Designing a nanobody against PqqD

The target, coenzyme PQQ synthesis protein D (PqqD) from Paenibacillus, presents a site where hydrophobic side chains lie among acidic ones, across helices, loops and a strand. A binder has to cover the oily patches without stripping water from polar groups and leaving them with no partner.

Target sequence: MNANTLLSKVNVINEDLGEESLVLDQNNEMFFLNQTAKYLWEHCNGRTVSEVAGLLYDQCLDKDGLELSDIITDCLGAFEELEQRGFVKIRK

Starting nanobody: QVQLQESGGGLVQPGSSLRLSCAASGFILGLHDMHWVRQAPGKGPEWVSIISSLSGSTNYATSVKGRFSISRDNPSKTLYLQMNSLRPEDSAVYYCARDENGFIIDTGRGGELYRGQGTQVTVSS

Predicted structure:
């Protein structure tokens, strides 16, 4: 997975708790997505990692010293976790 | 690599204030839920406070609510705990902590925390 990887949201049984979401994986195991993971999962469909990272960057309150490349690095880690657990798929 | 380094502890009198700092590296502070946890000698760890990712919503243990304040400064990669009206029962090693898996918490196994080495706070007359 890299910055140009195109993503699809996997629709799973979920409950929106406001800042977090409760989701069920394919094995009916229950997980909390924190505010960042929830945002990434909800906004990834039809977008690259770098595109979703750009959306997250616009959410940051204190952007001084933050660069998009740093956000992309953290988003790669988060999307790898989401993909590994079956909440996101790589397109192509 | 993820690293957390706490500082700012010390020996103070009851009623004093202290501000603890936590220098974070290897991740973007504002994209993670961050916690303060404390542990007194011979006791189990006690959760103190959380600041959530993105919005920065905060919450506190009832024992410290109204006296302690968690904050962060994303550009300097620093988490803070302002402790006011300190009491002898606040004496402990204080740790800043991040969820070990980062973004996804398995409810069936409970969340684990990655924490630093801690800073000692001693409140004594």
């Amino acid at each position: 997975m890299n910055a140009n990887t195109l993503l699809s949201k996997v629709n799973v049984i979920n409950e929106d708790l406001g800042e977090e979401s409760l989701v069920l994986d394919q094995n009916n195991e229950m997980f909390f997505l924190n505010q960042t993971a929830k945002y990434l999962w909800e906004h990834c469909n039809g977008r690259t990692v770098s595109e979703v990272a750009g959306l997250l960057y616009d959410q940051c309150l204190d952007k001084d010293g933050l660069e998009l490349s740093d956000i992309i690095t953290d988003c790669l880690g988060a999307f790898e976790e989401l993909e590994q657990r079956g909440f996101v798929k790589i397109r192509k | 690599q993820v690293q957390l380094q706490e500082s700012g502890g010390g020996l103070v009198q009851p009623g004093s204030s202290l501000r603890l700092s936590c220098a974070a590296s290897g991740f973007i502070l504002g994209l993670h839920d961050m916690h303060w946890v404390r542990q007194a000698p011979g006791k189990g760890p006690e959760w103190v406070s959380i600041i959530s990712s993105l919005s920065g919503s905060t919450n506190y243990a009832t024992s410290v609510k109204g006296r302690f304040s968690i904050s962060r400064d994303n550009p300097s990669k620093t988490l803070y705990l302002q402790m006011n009206s300190l009491r002898p029962e606040d004496s402990a090693v204080y740790y800043c902590a991040r969820d070990e898996n980062g973004f996804i918490i398995d409810t069936g196994r409970g969340g684990e925390l990655y924490r630093g080495q801690g800073t000692q706070v001693t409140v004594s007359s």

Every structure and binding outcome here comes from prediction, and none from measurement. Residues are numbered sequentially along each chain rather than by an antibody scheme, and CDR1, CDR2 and CDR3 are the nanobody's binding loops. Each variant is made from and compared with the baseline, the best design so far. Changes are always in the binder and carry forward only when they improve on the baseline.

Variant 1. Q: I'm tempted to drop L54W from the panel. Would that mean missing a better binder? A: No, drop it; predicted binding declines. In the baseline, L54 of CDR2 rests against target Q35, T36 and L56. With tryptophan there, the nanobody cannot be placed on the target with confidence. The large, rigid ring may not fit a surface that accommodates leucine.

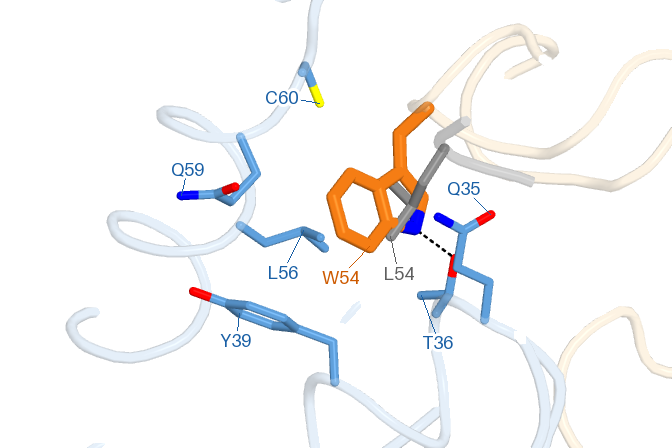
L54W beside target Q35, T36 and L56, with the old side chain gray, the new one orange and target residues blue. In every panel, a dashed line is a polar contact in that particular model; the text follows the consensus of the predictions, so the two can differ.

Variant 2. Q: Will the target be bound less tightly after S53A and N101Y? A: Yes, less tightly, by prediction. S53 in CDR2 makes hydrogen bonds with target Q35 and T36, while N101 in CDR3 only grazes target E81. The variant has no reliable bound arrangement. Alanine lacks the hydroxyl that serine offers target T36, which is a plausible cost, but the added tyrosine could also be responsible.

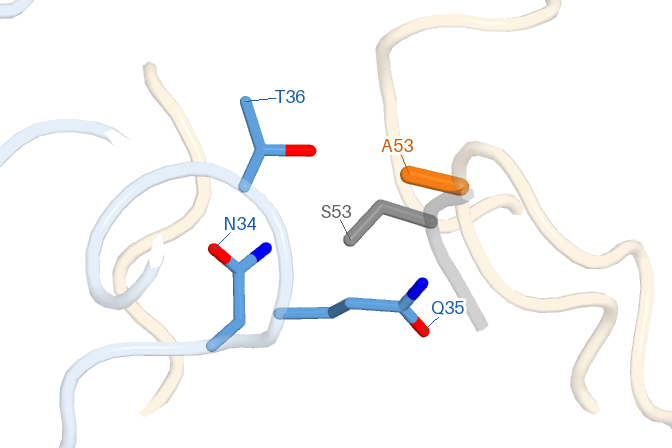
S53A beside target N34, Q35 and T36.

Variant 3. Q: Does the I104W variant gain or lose affinity compared with the baseline? A: It loses predicted affinity. I104 in CDR3 sits among target F31, L33, E81, L82 and R85, a hydrophobic patch bordered by charged side chains. The tryptophan version yields no dependable model of the complex. Since tryptophan is also hydrophobic, size or shape is the likelier problem.

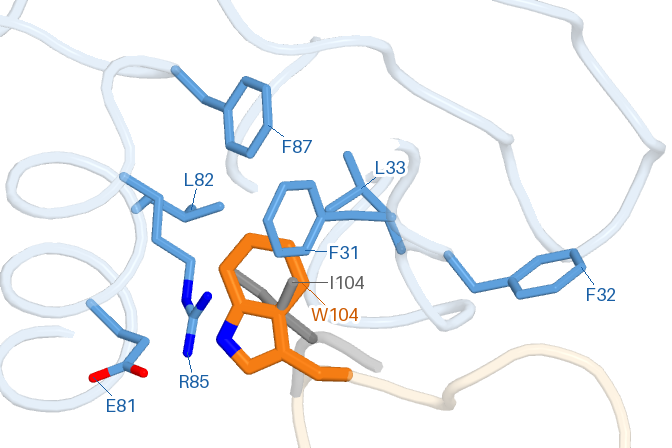
I104W among target F31, L33, E81, L82, R85 and F87.

Variant 4. Q: Would dropping the variant with I28Y and S57K mean missing a better binder? A: No, drop it; modelled binding weakens. I28 in CDR1 lies against target D70, I71 and D74, and S57 in CDR2 hydrogen-bonds to target E19. Where the new side chains settle is uncertain. Lysine could in principle pair with glutamate, but both replacements are larger than the originals, and either might disturb the fit.

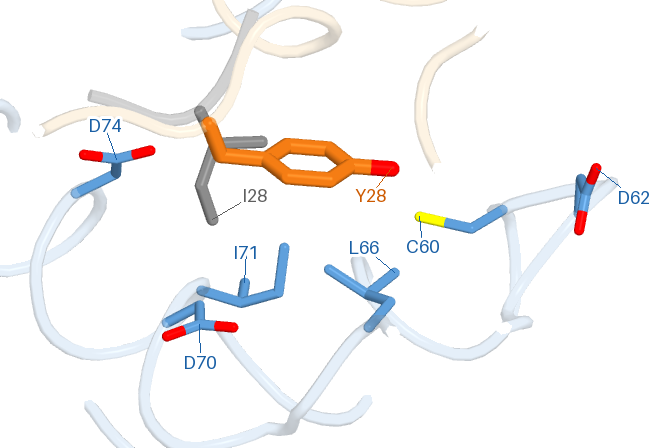
I28Y near target L66, D70, I71 and D74.

Variant 5. Q: Will D33G loosen the hold on the target? A: Yes, the predicted hold is looser. D33 in CDR1 lies near target E20, so glycine removes a meeting of negative charges, yet the variant finds no convincing position. The contacts do not explain the loss. Glycine may make the end of the loop too flexible.

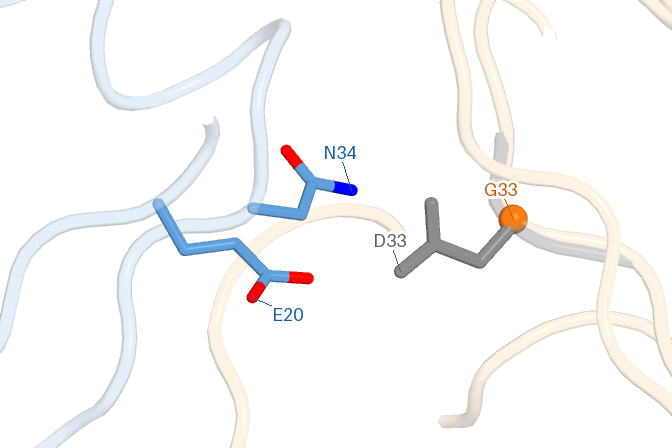
D33G near target E20 and N34.

Variant 6. Q: Is affinity gained or lost when H32Y and L54Q are made together? A: Computed affinity is lost. H32 in CDR1 only brushes target D74, whereas binder L54 covers target Q35, T36 and L56. The new complex is too uncertain to read. Polar glutamine may suit that surface less well than leucine, but its effect cannot be separated from the tyrosine's.

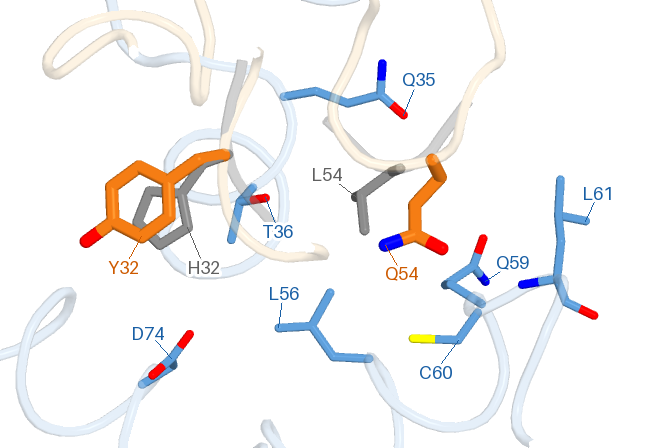
L54Q and H32Y laid onto the earlier design's pose, near target Q35, T36, L56 and D74.

Variant 7. Q: I'm tempted to drop the pair T107H and G110R. Would I miss a better binder? A: Yes, keep it; it is predicted to bind better. In CDR3, H107 retains threonine's backbone hydrogen bond with target M30 and its packing against target M30 and F32, but gives up the side-chain hydrogen bond and the contact with target F31. Where binder G110 had no lasting contact, arginine forms a salt bridge with target E20 and lies against target F32. Binder S52 also gains a hydrogen bond to target E19. Arginine's charged tip and long stem seem well matched to an acid beside an aromatic ring, though this variant alone cannot divide the credit. Both changes enter the baseline.

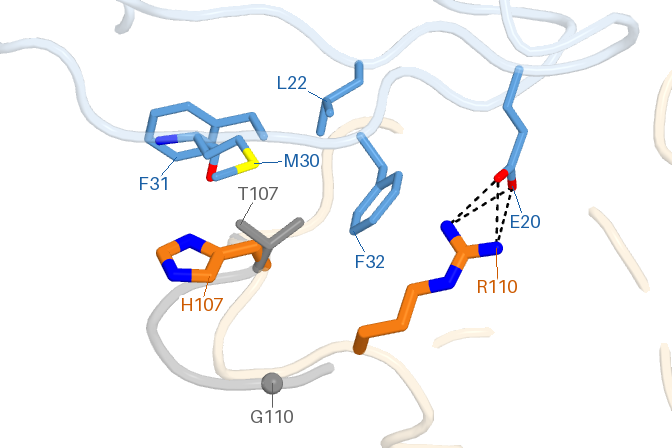
T107H and G110R beside target E20, M30, F31 and F32.

Variant 8. Q: Will the target be bound less tightly after F27R? A: Yes, far less tightly in the prediction. F27 in CDR1 makes only glancing contact with target D74, yet with arginine no trustworthy complex emerges. So small a contact does not account for the loss. The phenylalanine may instead support the shape of its own loop.

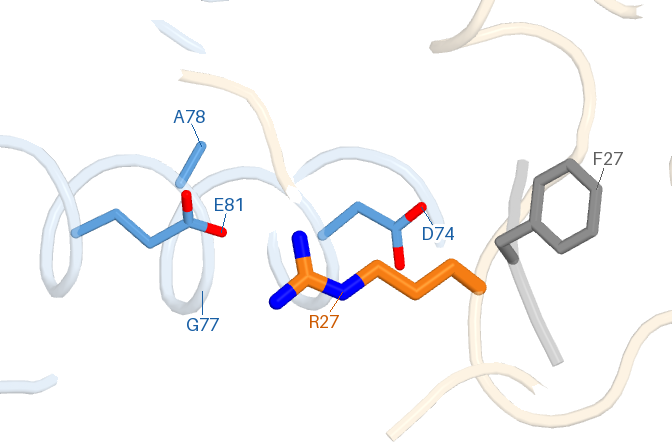
F27R near target D74, G77, A78 and E81.

Variant 9. Q: Does S53T gain or lose affinity relative to the baseline? A: It loses a great deal of predicted affinity. In this baseline, binder S53 hydrogen-bonds through its backbone to target Q35, and with threonine the nanobody's placement becomes doubtful. Threonine keeps a hydroxyl but adds a methyl group, which suggests little tolerance for branching at this point in CDR2.

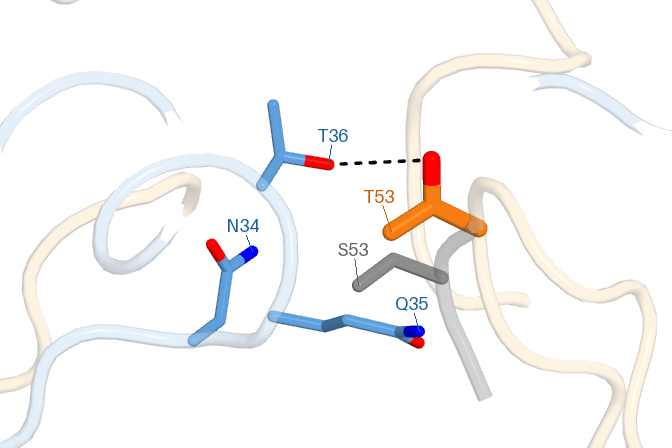
S53T beside target N34, Q35 and T36.

Variant 10. Q: If I leave I104R off the panel, do I miss a better binder? A: No, leave it off; predicted binding falls sharply. Isoleucine's packing against target F31, L33, E81, L82 and R85 disappears, and arginine makes only a backbone hydrogen bond with target F32. Other contacts shift too: binder H32 gains a hydrogen bond to target D74, while binder S52 loses its bond to target E19. The hydrophobic patch probably cannot house a long, charged side chain.

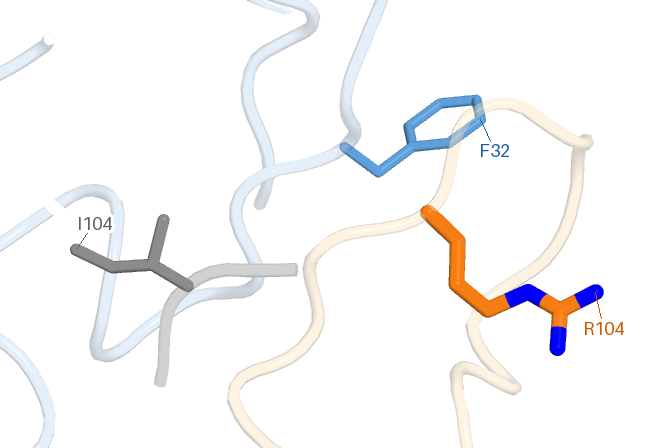
I104R beside target F32, with the old binder laid onto the new pose.

Variant 11. Q: Will the target be held less tightly after I28V? A: No, it is predicted to be held more tightly. Valine keeps isoleucine's packing against target D70, I71 and D74, along with the backbone hydrogen bond to target D74. Elsewhere, binder D106 comes near the like-charged target E29, and binder I104 loses contact with target R85. Neither shift explains the gain, though the shorter side chain may sit more easily against the helix. I28V joins the baseline.

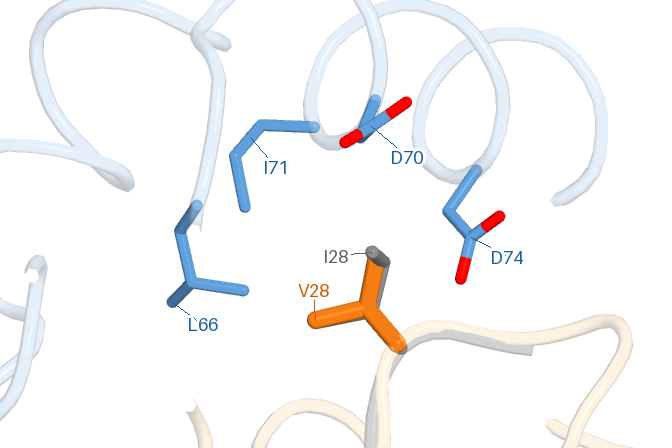
I28V beside target L66, D70, I71 and D74.

Variant 12. Q: Does the I104V variant gain or lose affinity for the target? A: It gains predicted affinity. Valine retains the contacts with target F31, L33, E81 and L82, adds target F87, and makes a backbone hydrogen bond to target E81. Neighbouring binder F103 also gains packing and a backbone hydrogen bond with that glutamate, and binder L31 reaches target L61. Close approaches between acids disappear, binder D33 with target E20 and binder D73 with target D62. A smaller hydrophobic side chain may let the loop seat more closely. I104V is carried forward.

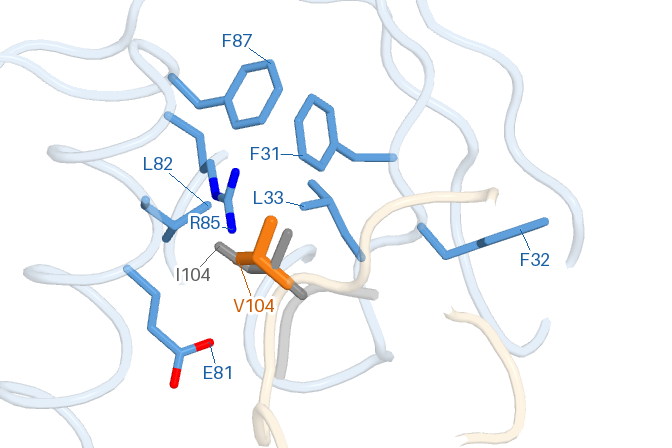
I104V among target F31, L33, E81, L82 and F87.

Variant 13. Q: I'm tempted to drop D33N. Would that cost me a better binder? A: No, it is expected to bind about the same. Binder D33 now only skims target N34. Asparagine adds a hydrogen bond to target E20, while binder L31 loses contact with target L56, and these effects may offset each other. The baseline keeps D33.

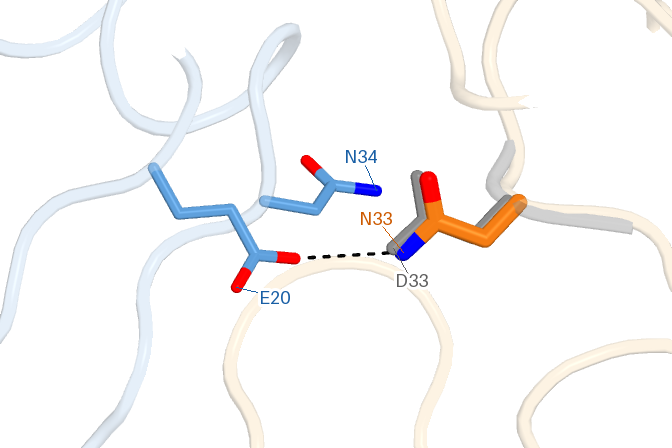
D33N near target E20 and N34.

Variant 14. Q: Will the target be bound less tightly after H107V? A: No, about equally tightly, as modelled. Valine preserves the backbone hydrogen bond with target M30 and the packing against target M30 and F32, and adds target F31. Binder D33 again lies near target E20. Threonine, histidine and valine all make the same backbone bond here, so it may matter more than the side chain. H107 stays.

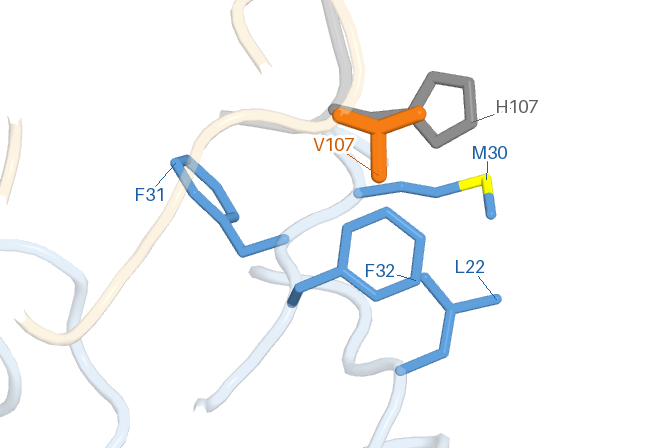
H107V beside target L22, M30, F31 and F32.

Variant 15. Q: Is affinity gained or lost with F27K? A: Much predicted affinity is lost. Phenylalanine's light touch on target D74 gives way to a lysine with no persistent contact. Binder V28 stops packing against target D74, binder L31 leaves target L61, and binder S53 loses its hydrogen bond to the backbone of target Q35. These wider losses fit the idea that F27 holds CDR1 in shape.

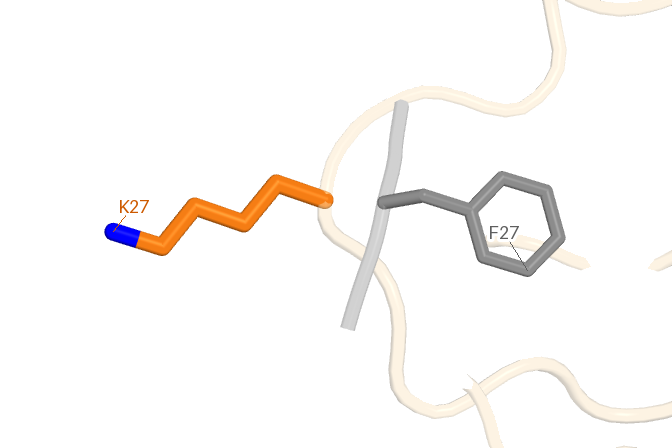
F27K with the old binder laid onto the new pose and no target residue close enough to draw.

Variant 16. Q: Would dropping R110G from the panel mean missing a better binder? A: No, drop it; computed binding declines. Returning to glycine removes the salt bridge with target E20 and the packing against target F32. Binder D33 also comes close to target E20, and binder S53 exchanges a hydrogen bond to target Q35 for one to target T36. Because binder H107 remains, this variant isolates the arginine and indicates that it contributes in its own right.

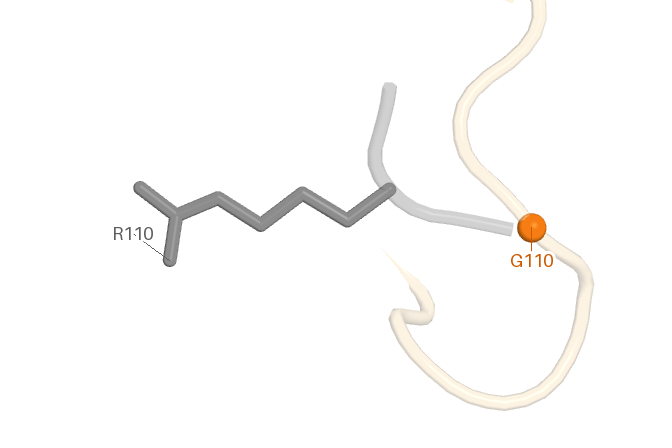
R110G with the old binder laid onto the new pose and no target residue near enough to show.

Variant 17. Q: Will V104Y weaken the grip on the target? A: Yes, the predicted grip is far weaker. Tyrosine leaves valine's site among target F31, L33, E81, L82 and F87, and instead packs and forms a backbone hydrogen bond with target F32. Binder F103 loses its backbone bond with target N34 and its contact with target T36. As with tryptophan, the ring seems too large for the site, and here it appears to displace its neighbour.

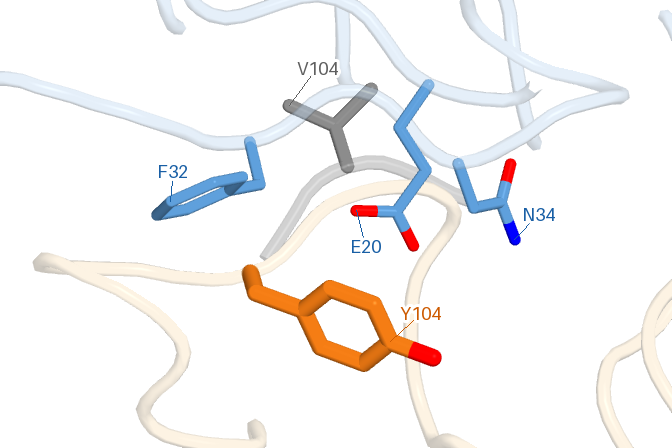
V104Y near target E20, F32 and N34, with the old binder laid onto the new pose.

Variant 18. Q: Does S53V gain or lose affinity compared with the baseline? A: It loses heavily in predicted affinity. Binder S53 now hydrogen-bonds to the backbone of target Q35 and T36. Valine's side chain cannot make those bonds, and the variant has no well-defined binding position. Taken with the threonine result, this suggests a need for a small, unbranched residue, probably helped by its hydroxyl.

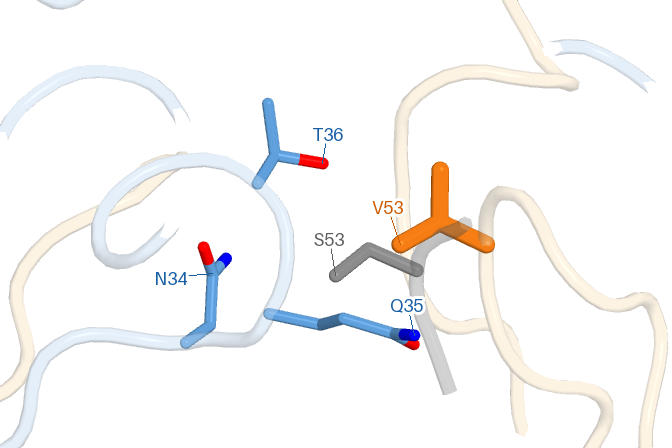
S53V beside target N34, Q35 and T36.

Variant 19. Q: I'm tempted to drop F27P. Would that mean missing a better binder? A: No, drop it; predicted binding declines steeply. Binder F27 has only marginal contact with target D74, but proline leaves the complex unresolved. Proline is uncharged, so positive charge cannot explain every loss at this position. The missing aromatic ring is the common factor, although proline may also strain the backbone.

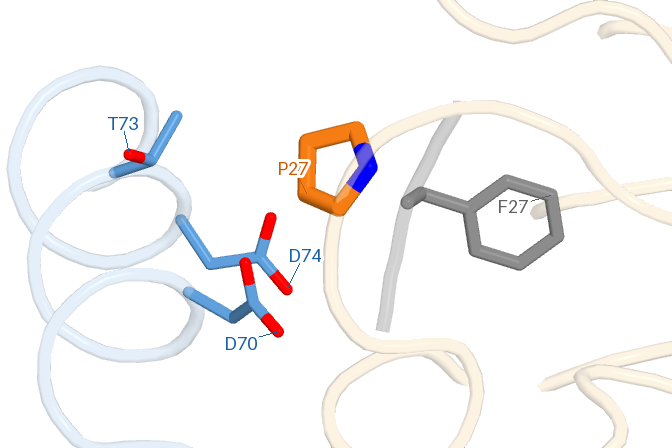
F27P near target D70, T73 and D74.

The best design overall carries I28V, I104V, T107H and G110R. It is predicted to bind far better than the starting nanobody, with moderate confidence in the modelled interface.

Final sequence: QVQLQESGGGLVQPGSSLRLSCAASGFVLGLHDMHWVRQAPGKGPEWVSIISSLSGSTNYATSVKGRFSISRDNPSKTLYLQMNSLRPEDSAVYYCARDENGFVIDHGRRGELYRGQGTQVTVSS

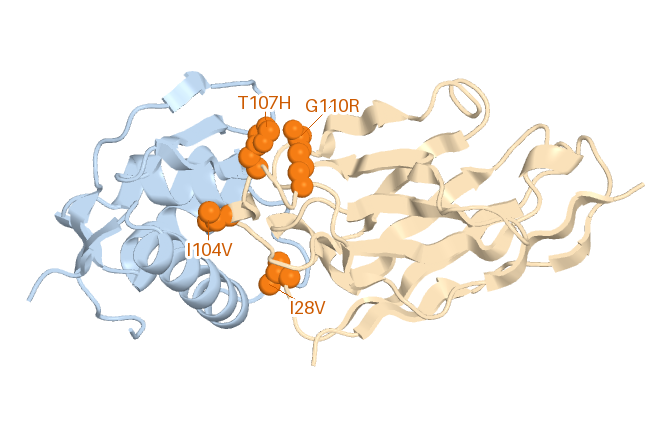
The whole final complex, with the target pale blue, the binder pale orange and the side chains that differ from the start as orange spheres.

The predictions favor a CDR3 that runs along the target's strand, with binder F103, I105 and H107 forming backbone hydrogen bonds to target N34, F32 and M30, respectively. At binder position 104 they prefer a compact hydrophobic side chain, valine over isoleucine, for the patch around target F31, L33, L82 and F87. Position 107 accepts histidine or valine about equally, and position 110 benefits from an arginine that reaches target E20 and F32.

In CDR1, the predictions favor valine at 28 against the target helix bearing D70, I71 and D74, and phenylalanine at 27 despite its scant contact. Binder L31, which is never varied, covers target T36, L56, L61 and D74. In CDR2, they favor serine at 53 and leucine at 54 beside target Q35 and T36, while binder S52, S55 and S57 supply hydrogen bonds to target E19. The changes they count against are bulk or positive charge at binder 104, branching at 53, tryptophan at 54, glycine at 33 or 110, and arginine, lysine or proline at 27.